Biochemist: The target is mouse heart fatty acid-binding protein, which carries fatty acids inside cells. Where does the 94-residue minibinder sit on it?

Target sequence: ADAFVGTWKLVDSKNFDDYMKSLGVGFATRQVASMTKPTTIIEKNGDTITIKTQSTFKNTEINFQLGIEFDEVTADDRKVKSLVTLDGGKLIHVQKWNGQETTLTRELVDGKLILTLTHGSVVSTRTYEKEA

Starting binder sequence: SEENGPETAEEAAEEQAIAEEMADAIVEEVEAEGMDAEEVVEDTEKEFRQVKNGEDGIVYRYYLQMDLRQQRLFYKLLRALLRKLKRLRRRRNQ

Structural biologist: Its four helices cover a largely hydrophobic helical patch of the target, including F27, A28, V32 and M35, along with the loop bearing F57 and a more polar area around K58, D76 and D77. All the structures and binding outcomes here come from computation, with nothing measured.

Biochemist: Each step modifies the current lead, the best binder so far. What does L77V do?

Structural biologist: Predicted affinity is higher, and this becomes the current lead. In helix 4, leucine rests against target V32 and F57, whereas the shorter valine only grazes them. Binder T44 also meets target A28, so less bulk here may let the binder settle differently.

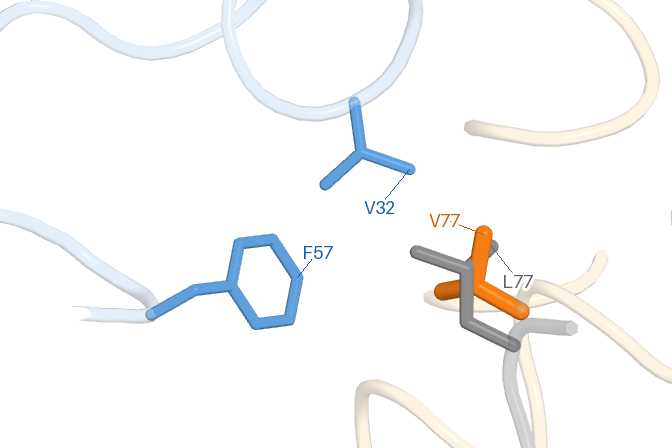
L77V beside target V32 and F57, with the old side chain gray, the new one orange and target residues blue. Dashes in these pictures mark polar contacts in a single prediction; the text follows the consensus of the predictions, so the two can differ.

Biochemist: And Q70K, in the same helix?

Structural biologist: Predicted affinity is about the same, so glutamine stays. It lies against target F57 and hydrogen-bonds to the T56 backbone. Lysine does both and also reaches the target's S55 backbone, but binder D43 loses its contact with target F27.

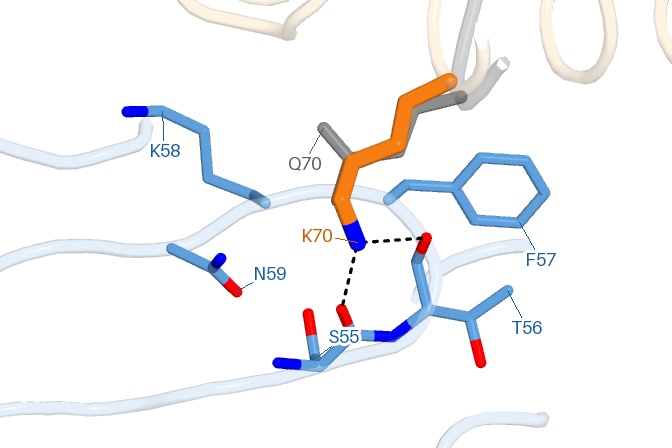
Q70K with target S55, T56, F57, K58 and N59.

Biochemist: What about L73M?

Structural biologist: It makes little difference to predicted affinity and is not kept. Leucine and methionine both give helix 4 a hydrophobic surface against target F57. Extra hydrogen bonds from binder Y62 and Q65 bring no evident benefit.

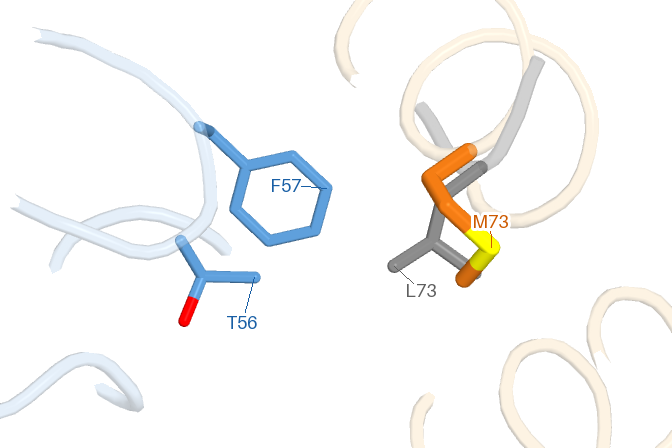
L73M near target T56 and F57.

Biochemist: How does E47Q fare in helix 2?

Structural biologist: Predicted affinity is lower, so E47 stays. Glutamate hydrogen-bonds to the backbone of target F27, A28 and T29, and to the T29 side chain. Glutamine keeps only the bonds to T29. Backbone NH groups are exposed at the start of a helix, which probably makes this spot better suited to a negative carboxylate than to a neutral amide.

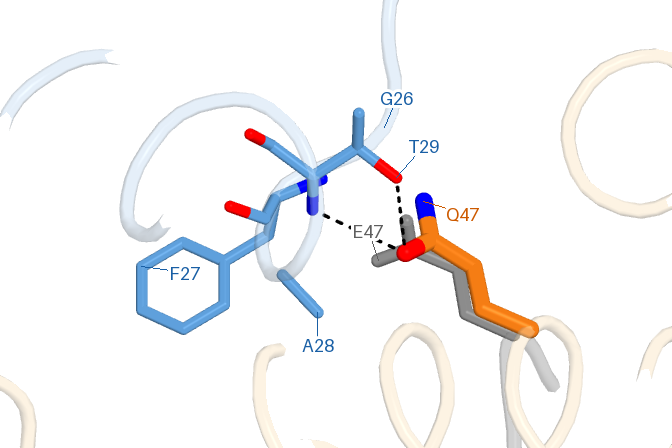
E47Q with target G26, F27, A28 and T29.

Biochemist: What happens with M22V in helix 1?

Structural biologist: This change raises predicted affinity and joins L77V in the current lead. Methionine spans target M35 and F57, while valine reaches only M35. Meanwhile, the binder's Y62 backbone gains a hydrogen bond to target K58, and binder Q65 gains one to the target's T74 backbone. The fit may be easier, although those bonds also appear with L73M without helping.

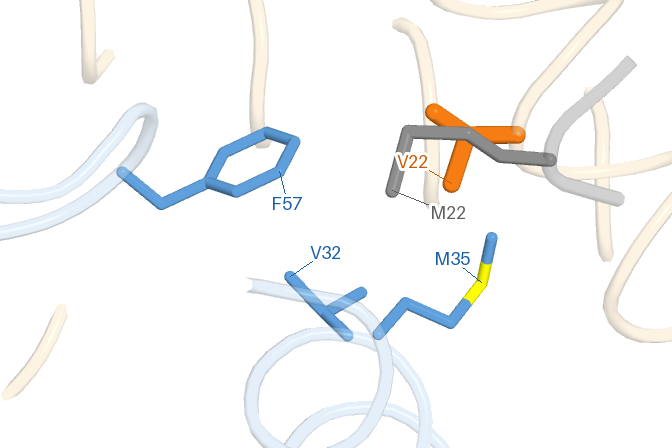
M22V beside target V32, M35 and F57.

Biochemist: And E47A?

Structural biologist: Alanine gives lower predicted affinity and is dropped. It merely brushes target A28 and cannot make glutamate's hydrogen bonds. Binder D43 picks up bonds to the backbone of target F27 and A28, but apparently cannot substitute for E47.

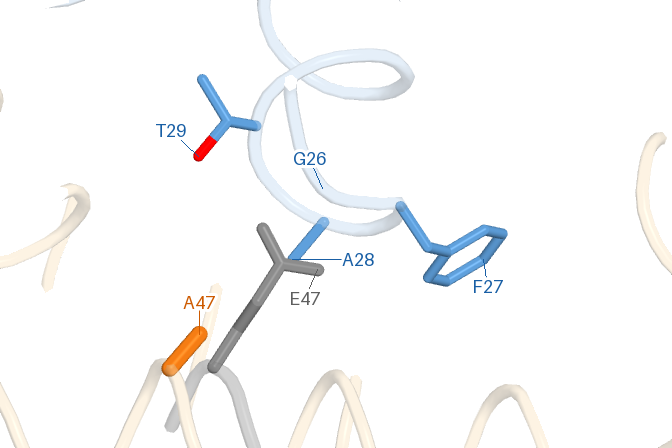
E47A with target G26, F27, A28 and T29.

Biochemist: What comes of A25E+D43E+Q70K?

Structural biologist: Predicted affinity is far lower, and the current lead stands. Binder position 25 still touches target M35, E43 hydrogen-bonds to the target's F27 backbone, and K70 trades contact with target K58 for T56. Binder Y62 loses its bond to K58 and its contact with target A75. Those losses may matter, but this step cannot single out one change.

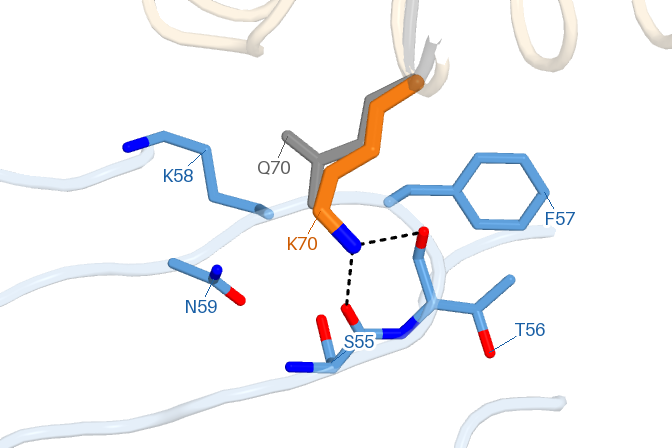
Q70K near target S55, T56, F57, K58 and N59.

Biochemist: What comes of A25E+E29K+V59A?

Structural biologist: Predicted affinity is higher, and all three enter the current lead. In helix 1, E25 keeps alanine's contact with target M35, and K29 hydrogen-bonds to target Q31, where glutamate had no steady partner. In helix 3, position 59 only skims target T29 either way. Binder V30, T44 and I58 gain contacts with target F27, A28 and D76, respectively. The new bond plausibly helps, but the credit belongs to the set.

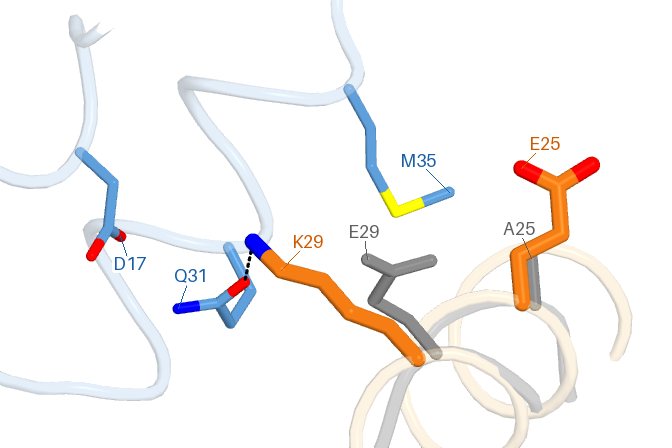
A25E+E29K with target D17, Q31 and M35.

Biochemist: Does E25M alter anything?

Structural biologist: Predicted affinity holds level, so E25 remains. Methionine leans on target M35 just as glutamate does, suggesting that this contact needs neither a charge nor a more hydrophobic side chain.

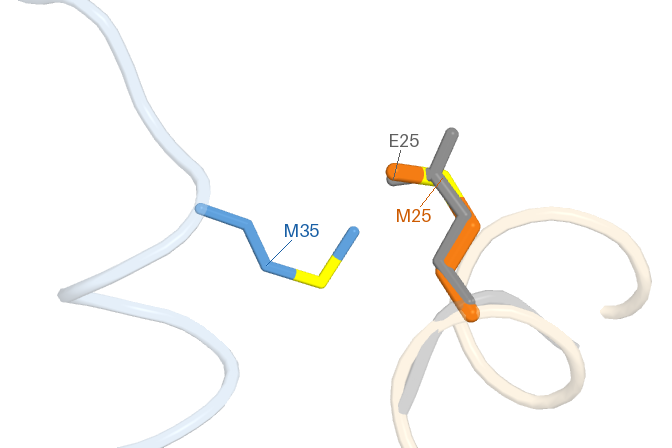
E25M beside target M35.

Biochemist: How about Y62Q in helix 3?

Structural biologist: There is no clear shift in predicted affinity, and tyrosine stays. It lies against target T29, K58 and A75. Glutamine gives up that packing, keeps the backbone bond to K58, and adds a hydrogen bond to the target's D76 backbone. The polar gain may offset the lost ring.

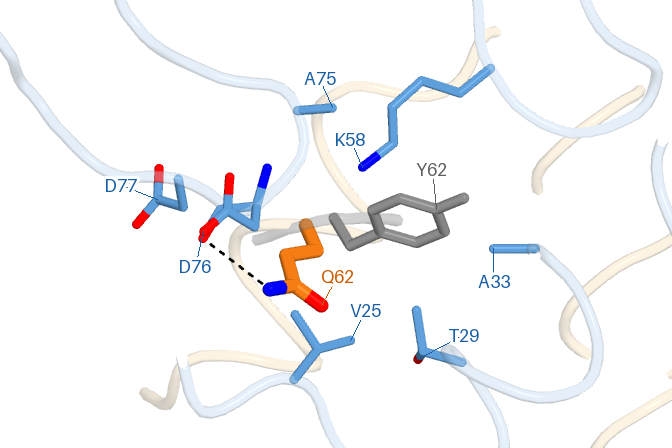
Y62Q among target residues including T29, K58, A75 and D76.

Biochemist: And A9E?

Structural biologist: Predicted affinity is essentially unchanged, so it is not adopted. This helix 1 position makes no lasting contact with the target as either alanine or glutamate.

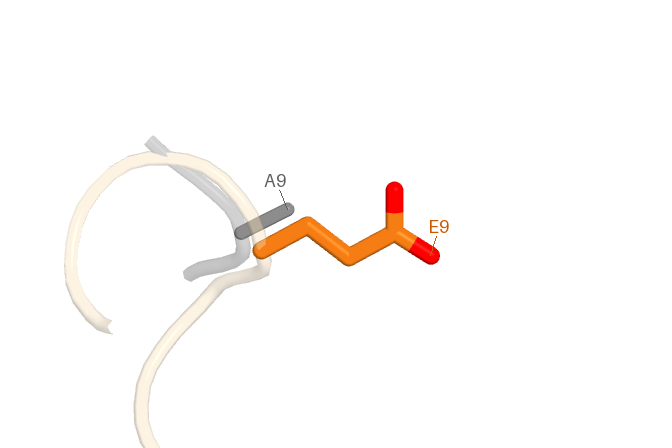
A9E, with no target residue close enough to draw.

Biochemist: What does R92L do?

Structural biologist: It leaves predicted affinity about where it was, and arginine stays. Neither side chain engages the target steadily from this end of helix 4, which probably explains why the charge matters little.

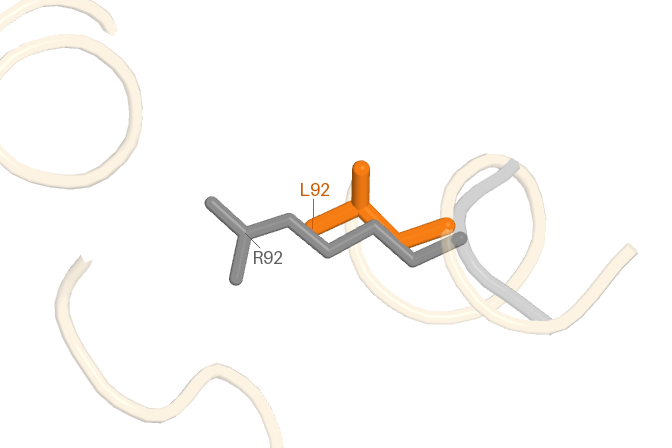
R92L, with no target residue within drawing range.

Biochemist: What about V40A in helix 2?

Structural biologist: Predicted affinity is similar, and the current lead is retained. Alanine still reaches target F27, so a smaller hydrophobic group seems sufficient. Binder V30 slips off F27, and binder Q65 swaps a hydrogen bond to target K58 for one to the A75 backbone, at no clear net cost.

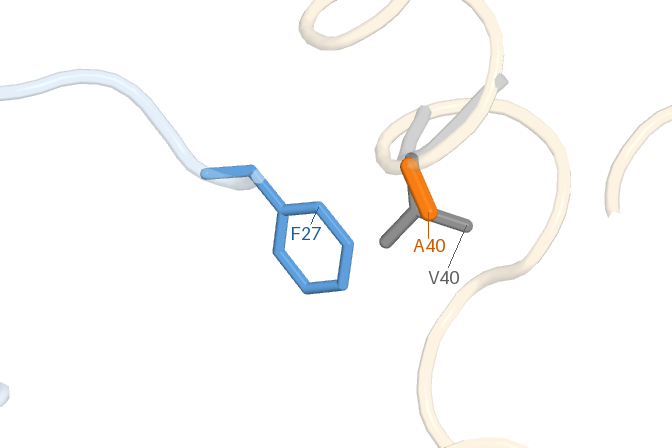
V40A beside target F27.

Biochemist: How does Q70R+V77A+R89L turn out?

Structural biologist: These helix 4 changes lower predicted affinity and are discarded. Arginine adds a bond to the target's T56 backbone, but loses glutamine's bond to N59 and its contact with K58. Binder A77 still meets target F57, and position 89 has no steady contact before or after. The rearrangement at 70 or the reduced bulk at 77 could be responsible.

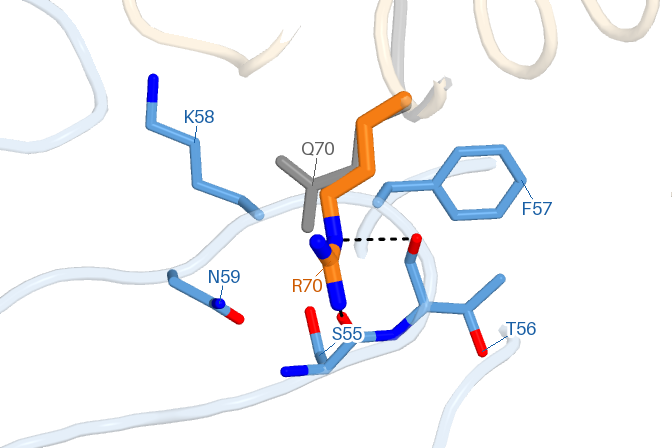
Q70R with target S55, T56, F57, K58 and N59.

Biochemist: And M35K+Y62E+Q70S?

Structural biologist: Predicted affinity is much lower, so none is kept. The binder's loop residue 35 still touches target F27, but now brings a charge to a hydrophobic patch. Binder E62 forms a salt bridge with target K58, yet leaves T29 and sits against the acidic D76. Binder S70 bonds to the backbone of target T56 and F57, giving up S55, K58 and N59. Any of these could hurt, and a new salt bridge is evidently no guarantee of a gain.

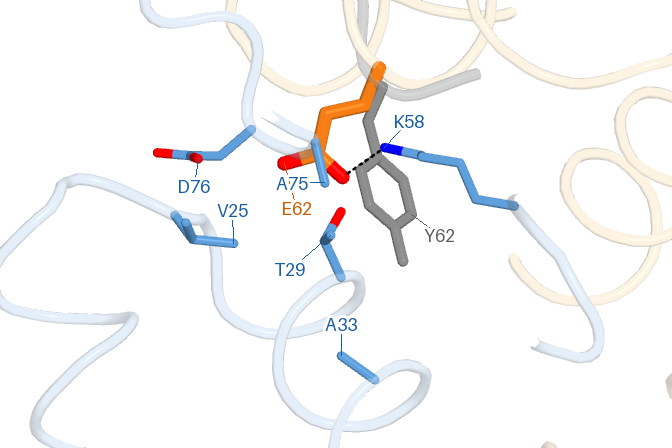
Y62E among target residues including T29, K58, A75 and D76.

Biochemist: What is the result of V22M+L68S+Q70K?

Structural biologist: The combination has lower predicted affinity and is set aside. Binder M22 regains target F57, while position 68 has no steady target contact either way. K70 picks up target T56 but loses K58 and the bond to N59. Undoing the favorable M22V may contribute, though it is not isolated here.

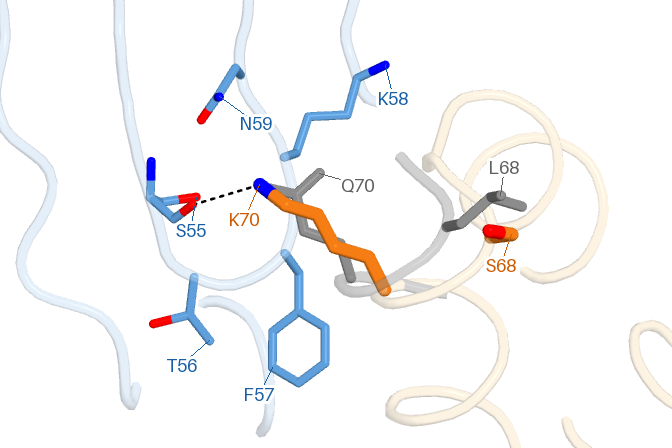
L68S+Q70K with target S55, T56, F57, K58 and N59.

Biochemist: What does Q70K do alone in the current lead?

Structural biologist: Predicted affinity is lower, so Q70 stays. Lysine preserves the bonds to target S55 and N59, but its packing shifts from K58 to T56. Binder Y62 also loses its bond to K58 and its contact with target A75. A positive charge near K58 may unsettle this arrangement. The same change is neutral in the earlier lead, which lacks that Y62 bond, so its cost seems to depend on the surroundings.

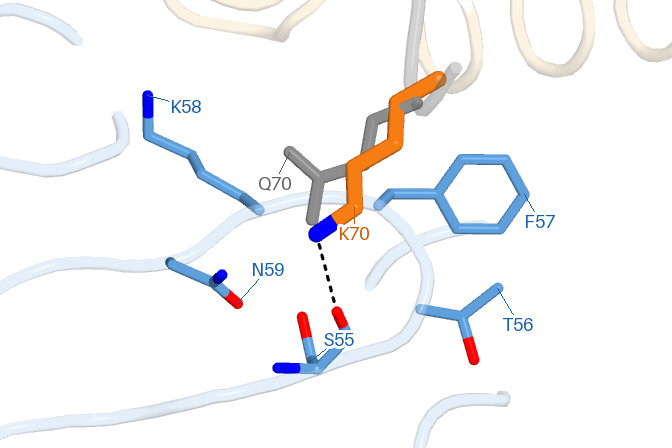
Q70K beside target S55, T56, F57, K58 and N59.

Biochemist: And F74M?

Structural biologist: Predicted affinity is comparable, and phenylalanine is retained. Both side chains nestle against target V32 and F57 from helix 4, suggesting that hydrophobic bulk serves here without an aromatic ring.

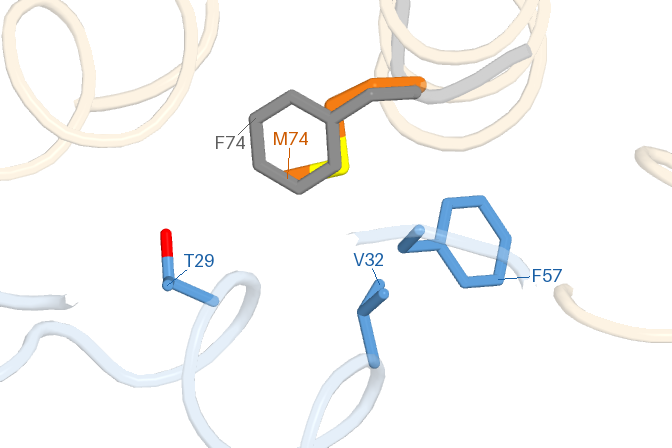
F74M near target T29, V32 and F57.

Biochemist: Which design ranks best overall?

Structural biologist: The one carrying M22V+A25E+E29K+V59A+L77V. Its predicted affinity is far higher than the starting binder's, and its interface is modelled with confidence.

Final binder sequence: SEENGPETAEEAAEEQAIAEEVADEIVEKVEAEGMDAEEVVEDTEKEFRQVKNGEDGIAYRYYLQMDLRQQRLFYKVLRALLRKLKRLRRRRNQ

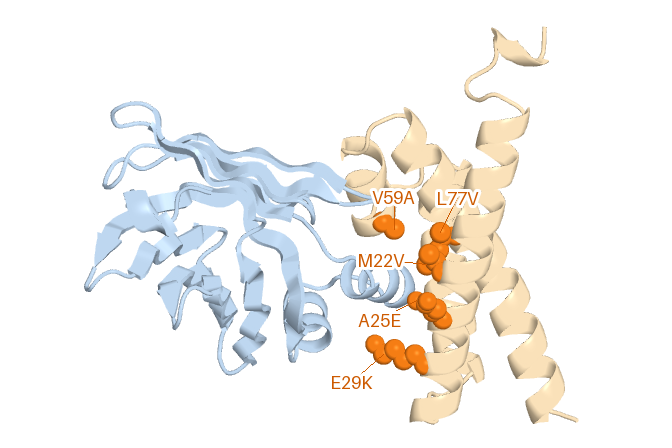
The final complex, with the target pale blue, the binder pale orange and side chains that differ from the start as orange spheres.

Biochemist: So what does this target want from a binder?

Structural biologist: The predictions favor two polar anchors amid hydrophobic packing. One is glutamate at binder position 47, capping the target helix at F27, A28 and T29. The other is glutamine at 70, bonding to target S55 and N59 while lying against F57 and K58.

Around them, binder I26, V30, M35 and V40 surround target F27, and binder M66, L73, F74 and V77 surround target F57. Valine is favored over the longer starting residues at 22 and 77, while methionine is tolerated at 73 or 74, and alanine at 40. Position 62 accepts tyrosine or glutamine. Binder K29, R61 and Q65 add polar links to target Q31, D77 and K58, respectively, though none is tested alone.

The predictions argue against removing the carboxylate at 47 or placing lysine at 70. Arginine or serine at 70, glutamate at 43 or 62, lysine at 35 and alanine at 77 also call for caution, but that evidence comes only from combined changes.